Design review of a minibinder against a YfiR family protein

Target, a YfiR family protein from Citrifermentans, possibly one domain of it: MKAAMVVNLSRYIEWPAEAFPRTGAPLQICSVGRGPFAAALEQYQGKTVLGHPLSLRRLATGDEPSECNVLVVSGIEKRYLAGVLELARRRGVLTVGDIPDFARFGGIIGLVENEGRVRFEINLKAAQQSRVKISSQLLKLAKLTREGDQ

Starting binder, 92 residues: MLSEEEKEEFLEFVAGFVKTHSEDIAEEIKKNPNFLLEILIVFMNLYGVPYDEEKLEKYSDEVIEKFLKKVNGDEEITEEEVKEALKLFLKD

The predicted pose of the binder on its target:
Amino acid sequence: MKAAMVVNLSRYIEWPAEAFPRTGAPLQICSVGRGPFAAALEQYQGKTVLGHPLSLRRLATGDEPSECNVLVVSGIEKRYLAGVLELARRRGVLTVGDIPDFARFGGIIGLVENEGRVRFEINLKAAQQSRVKISSQLLKLAKLTREGDQ
Amino acid sequence: MLSEEEKEEFLEFVAGFVKTHSEDIAEEIKKNPNFLLEILIVFMNLYGVPYDEEKLEKYSDEVIEKFLKKVNGDEEITEEEVKEALKLFLKD
Repeated sequence: MKAAMVVNLSRYIEWPAEAFPRTGAPLQICSVGRGPFAAALEQYQGKTVLGHPLSLRRLATGDEPSECNVLVVSGIEKRYLAGVLELARRRGVLTVGDIPDFARFGGIIGLVENEGRVRFEINLKAAQQSRVKISSQLLKLAKLTREGDQ
Repeated sequence: MLSEEEKEEFLEFVAGFVKTHSEDIAEEIKKNPNFLLEILIVFMNLYGVPYDEEKLEKYSDEVIEKFLKKVNGDEEITEEEVKEALKLFLKD
């Protein structure tokens, strides 16, 4: 289910013009880490979202996410999380992760499982510092998940 | 087309979310009467769950009024109640 949510989530993102330099340019979903989340994403290879064919690529924790539109972070040790998120932040890349407290540590969108249920969390501050804009429809959920500051 | 297991995961996720955030949702409805419906639509789209727009128009006011009645009356929203409401909007 998390893989489908990542794919559908891109519909609620306003991508900068530079993200798609030509008609039909791929939407690049990169992943860091191992496990069922990354494996489930691979079944979406070549499917189309918003006119863009999906392209899936695996990265190591130290790799720059230079050509990624989305960086999915799953199945890494917590000691690597800060470094991965810093590399993504420098590039303004949309980050999505299922690691506990992902949004609290500076990830943009958390798909965290709690009591067998997937919870949706948004870090508005991290999103505002990125190169993408989150649609007003999706921001309504952020009001409910990251209350107290806006 | 979603499997029955995937549909049940969707229903459980959204029901838990609405129950957890029921008071905040009720507060937002004061500013935007359709707030509950709007977040349910976002979740249906995120999960890829097809919904029927005619059913949305037909049942949305009833669903919102029932939700507010329970929250304003200090009654606990149950997950089963939210699941049943969501099913009103779905195709099939």

The site was a largely hydrophobic patch formed by the target's helical residues M5, L9, Y12, L141 and L144 and strand residues V118 and F120, with K140 and K143 at its edge. The binder met it mainly through its first two helices. All structures and changes in binding described here were computed, and none was checked by experiment.

The first variant was H21R/V42T. Binder H21 had rested on target L144, and V42 on target Y12, Q137 and L141. Predicted affinity stayed about level, and the starting design was kept. R21 added a hydrogen bond to the target backbone at L144, while T42, similar in shape to valine, held Y12 and L141 but lost Q137.

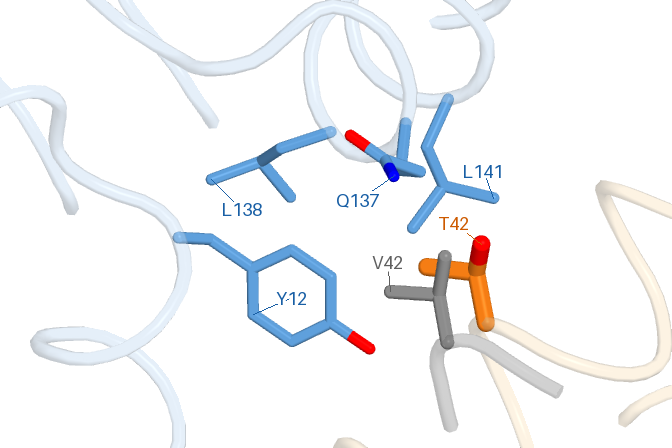
V42T beside target Y12, Q137, L138 and L141, with the old side chain gray, the new one orange and target residues blue. Dashes in these pictures mark polar contacts in a single prediction; the text goes by what most predictions agree on, which may be fewer bonds.

D24A/F35Y changed an aspartate that only grazed target L144 and a phenylalanine lying against target K140 and L144. The modelled interaction was essentially unchanged, so neither edit was retained. A24 remained peripheral. Y35 preserved the ring's packing and hydrogen-bonded to the backbone of K140, with no evident benefit.

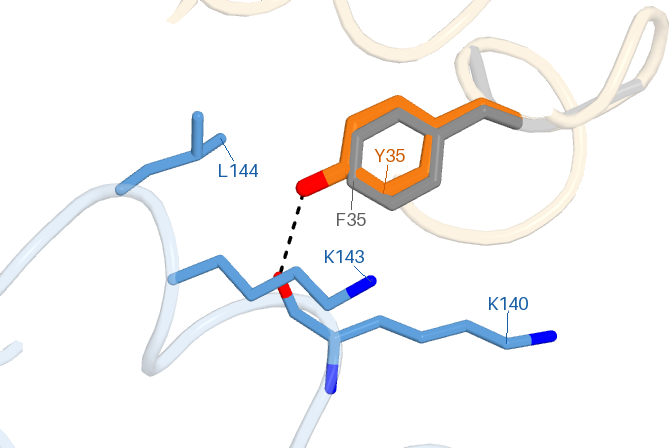
F35Y with target K140, K143 and L144.

In F13Y/L40I, the old F13 had packed against target V118 and R119, and L40 had no lasting contact. Predicted affinity held steady, and the variant was set aside. Y13 kept only R119, and I40 stayed out of the interface, suggesting that both positions tolerated a conservative swap.

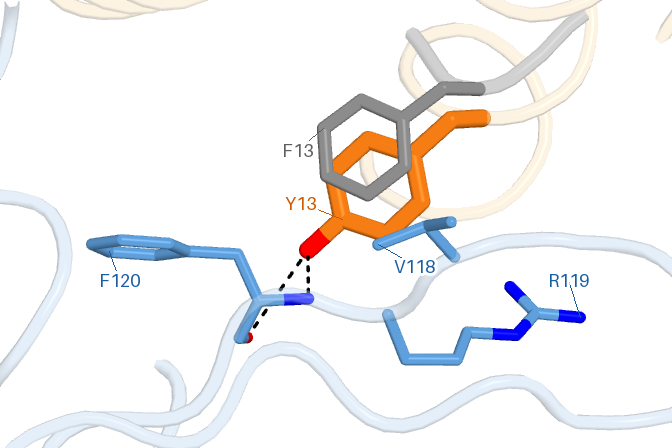
F13Y with target V118, R119 and F120.

H21R was then tested alone, again replacing the histidine on target L144. It was expected neither to help nor to hurt and was not kept. The arginine again bonded to that residue's backbone, and binder I39 gained contact with L144, but these additions were apparently not enough.

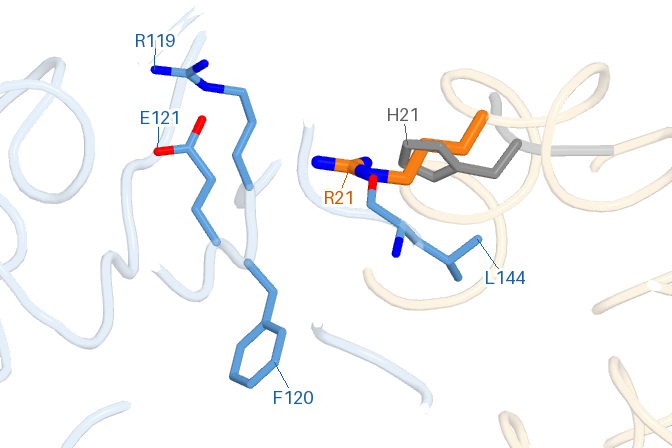
H21R with target R119, F120, E121 and L144.

E9M/E28D/Y47E altered a glutamate that brushed target M1, another that formed a salt bridge with target K143, and a tyrosine packed on target M1 and M5. Predicted affinity fell sharply, and the starting design stood. No reliable binding pose emerged. Putting a carboxylate against two methionines was a plausible cause, though the shorter D28 or the new M9 could also have contributed.

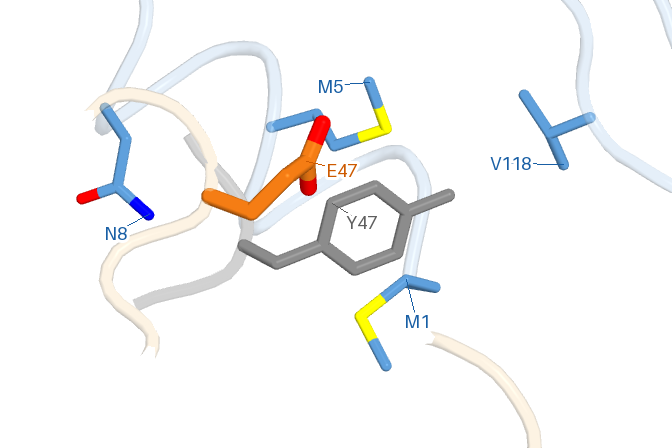
Y47E with target M1, M5, N8 and V118, the variant superimposed on the earlier design's pose.

Next came H21R/S22Q/D24K. Binder H21 had touched target L144, D24 had barely reached it, and S22 had no consistent partner. Predicted affinity rose, making this the best design so far, and all three edits were carried forward. R21 made its backbone hydrogen bond, K24 packed on L144, and Q22 stayed off the target. Lysine's long aliphatic stem probably covered the leucine better than aspartate could. Since H21R alone had been neutral, the gain seemed to need one or both of the other edits.

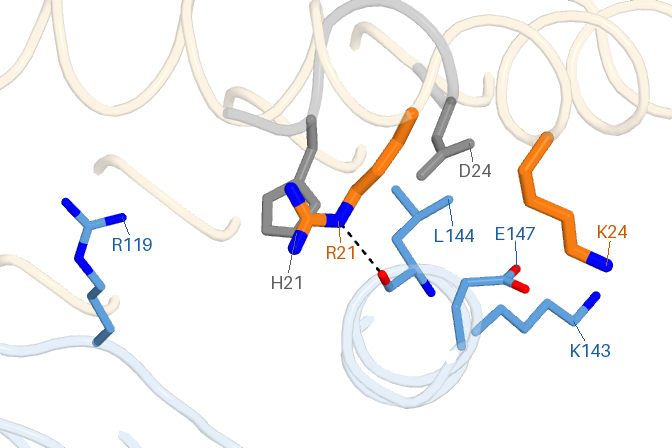
H21R and D24K with target R119, K143, L144 and E147.

On this new background, E38F replaced a glutamate that both lay against target K140 and formed a salt bridge with it. The modelled interaction got weaker, and the edit was dropped. F38 only skimmed target Q137, and the salt bridge from binder E28 to target K143 also disappeared. A large, uncharged ring probably suited this polar edge poorly.

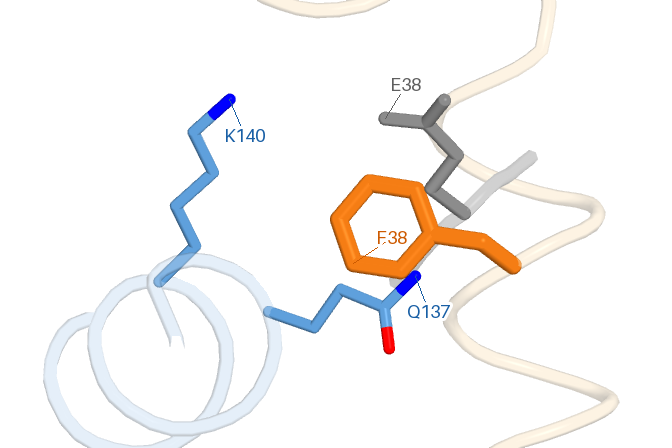
E38F with target Q137 and K140.

F43M exchanged a phenylalanine that sat against target L141. Predicted affinity increased, and M43 joined the best design so far. The methionine touched the same leucine, and binder F13 picked up target R117. The contacts explained little, but a flexible side chain may have fitted against L141 more easily than a rigid ring.

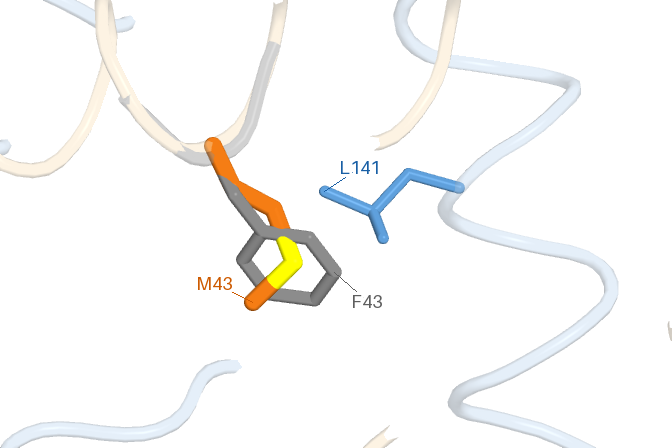
F43M with target L141.

K24W/E28Q replaced the lysine on target L144 and the glutamate paired with target K143. Predicted affinity decreased greatly, so both edits were discarded. W24 reached L144 and E147, but Q28 lost hold of the target. Backbone hydrogen bonds from binder E9 to target R117 and from binder N45 to target N8 also vanished. The bulky tryptophan, the lost charge or both may have unsettled the wider interface.

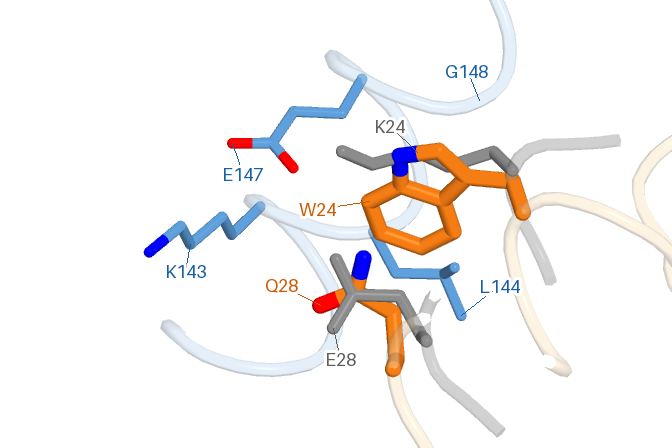
K24W and E28Q with target K143, L144, E147 and G148, the old binder superimposed on the new pose.

F35Y was tried by itself, at the ring packed on target K140 and L144. The modelled interaction was about as strong as before, and the edit was left out. Y35 again bonded to the backbone of K140, while binder E9 lost its bond to target R117 and E38 its packing on K140. The gain and losses may have cancelled.

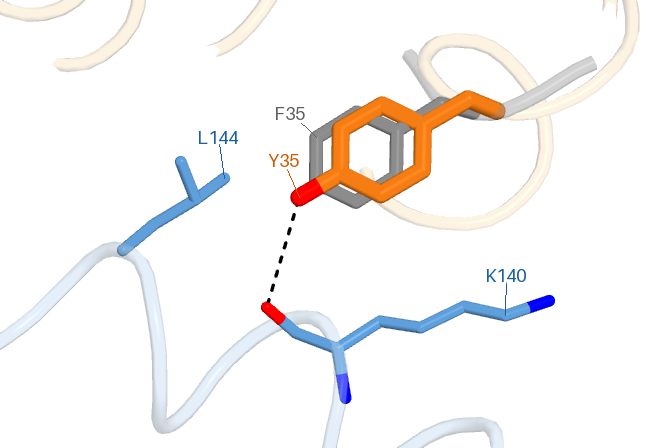
F35Y with target K140 and L144.

I25R put arginine in place of an isoleucine packed on target L144. The edit was expected to hurt badly and was rejected. The complex had no dependable pose. This single change suggested that position 25 needed a hydrophobic side chain, and that a long, charged one fitted poorly against L144 and near target K143.

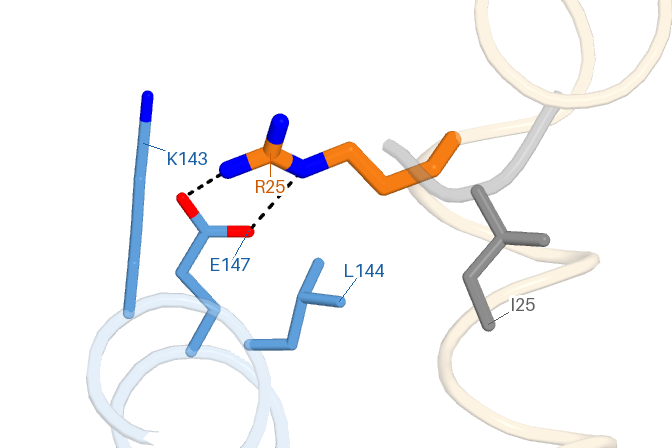
I25R with target K143, L144 and E147.

E9K/E38D changed the glutamate with a backbone hydrogen bond to target R117 and the one bridging to target K140. Predicted affinity hardly moved, and the best design so far stood. K9 made no lasting contact, and D38 packed on target Q137 instead of pairing with K140. That salt bridge thus seemed dispensable, and the earlier cost of F38 more likely reflected its bulk or the loss of negative charge.

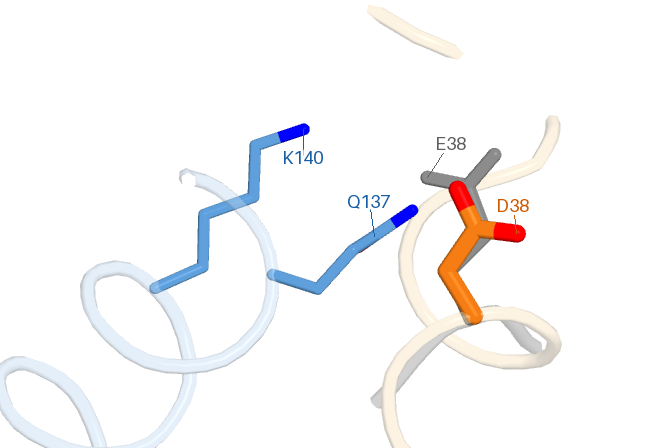
E38D with target Q137 and K140.

K24E/E28D/L46F involved the lysine on target L144, the partner of target K143, and a leucine nestled among target N8, L9, Y12 and F120. The modelled interaction became far weaker, and nothing was carried forward. No trustworthy pose was found. Phenylalanine may have crowded the leucine's pocket, or E24 may have been repelled by target E147, but the three edits could not be separated.

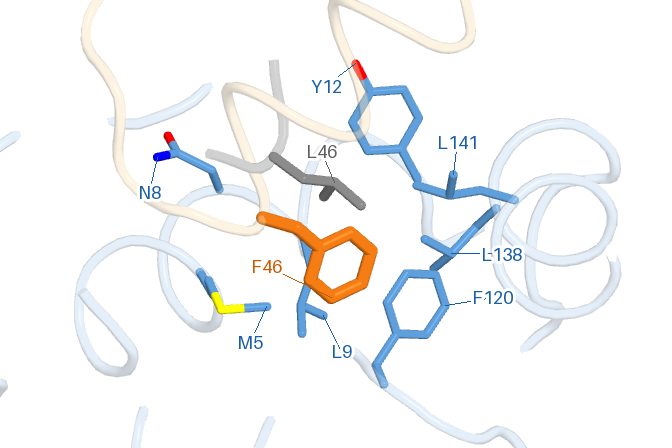
L46F with target M5, N8, L9, Y12, F120, L138 and L141.

R21V/K24L/L46M changed the same pocket leucine and two residues on target L144, including the arginine bonded to its backbone. Predicted affinity fell steeply, and the variant was abandoned. V21 could not make that side-chain bond and scarcely touched the target, while L24 packed on L144 and E147. M46 reached target L138 but lost both packing and a backbone hydrogen bond with N8. The losses at either 21 or 46 could have been responsible.

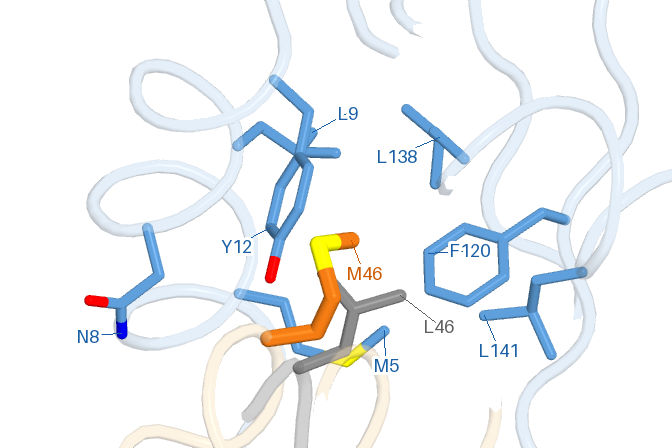
L46M with target M5, N8, L9, Y12, F120, L138 and L141.

In F10Y/F13N/I39S, the old F10 had grazed target R117, F13 had lain on R117 and R119, and I39 had spanned target K140, L141 and L144. Predicted affinity decreased, so the edits were not kept. Y10 met target M1, and N13 hydrogen-bonded to the target backbone at V118, but S39 barely reached L141. The new contacts probably could not repay the loss of hydrophobic bulk at 13 and 39.

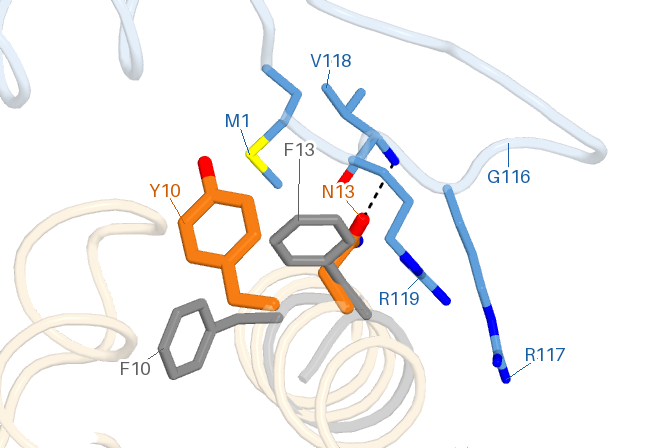
F13N and F10Y with target M1, G116, R117, V118 and R119, the old binder superimposed on the new pose.

K24Y/V42M replaced the lysine on target L144 and a valine that by then touched target Y12 and Q137. Predicted affinity was little changed, and the variant was passed over. Y24 spread across target K143, L144 and E147, and M42 additionally reached L138 and L141. Losses elsewhere, including the salt bridge from binder E28 to K143, may have offset the broader packing.

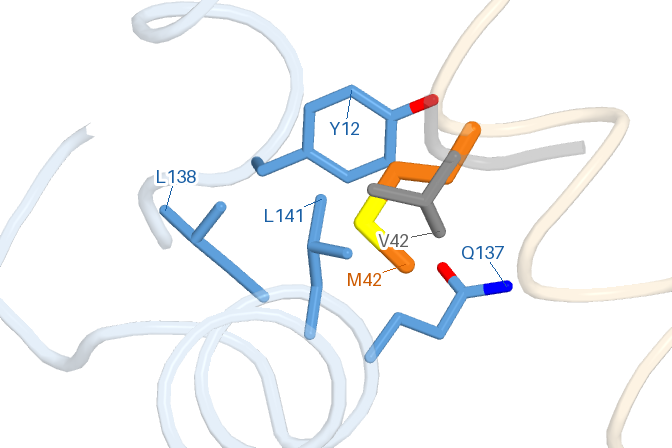
V42M with target Y12, Q137, L138 and L141.

F35Y/V42T combined two earlier edits, at the ring on target K140 and L144 and the valine on target Y12 and Q137. The modelled interaction got stronger, and both were adopted. Y35 kept its packing without the hydrogen bond seen before, and T42 traded Q137 for L141. Binder R21 gained a bond to the target backbone at T145 and K24 reached target E147, although the E28 salt bridge was lost. F35Y alone had been neutral on this background, as had V42T alongside H21R earlier, so the gain probably depended on the combination or its context.

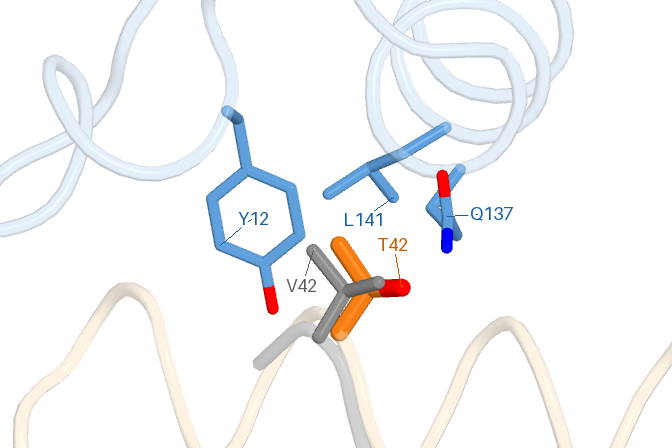
V42T with target Y12, Q137 and L141.

That variant was the best design overall, carrying H21R/S22Q/D24K/F35Y/V42T/F43M. Its predicted affinity was far higher than that of the start, and its interface was modelled with confidence.

Final binder: MLSEEEKEEFLEFVAGFVKTRQEKIAEEIKKNPNYLLEILITMMNLYGVPYDEEKLEKYSDEVIEKFLKKVNGDEEITEEEVKEALKLFLKD

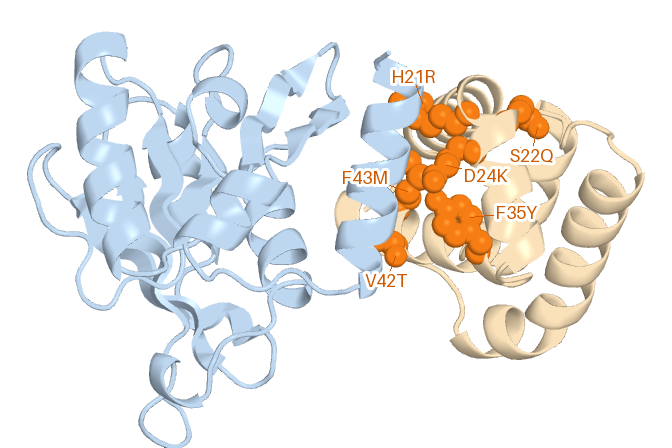
The whole final complex, with the target pale blue, the binder pale orange and side chains that differ from the start as orange spheres.

The predictions favored hydrophobic cover of target L141 and L144 by binder F17, I25, I39 and M43, with methionine preferred over phenylalanine at 43 and an aromatic ring at 35. Long side chains at 21 and 24 suited the rim, where binder R21 bonded to the target backbone at L144 and T145 and formed a salt bridge with D149. Across the site, they favored keeping binder L46 among target N8, L9, Y12 and F120, N45 hydrogen-bonded to Y12, and Y47 on M5 and V118. Position 42 was more permissive, with threonine favored alongside Y35.

The clearest things to avoid were arginine at binder position 25 and phenylalanine in place of the acid at 38. Replacing L46, Y47 or E28, or making 13 and 39 small and polar, also accompanied lower predicted affinity, though only in combined edits. Individual hydrogen bonds and salt bridges came and went with little predicted effect, so the models favored preserving the hydrophobic fit over simply adding polar contacts.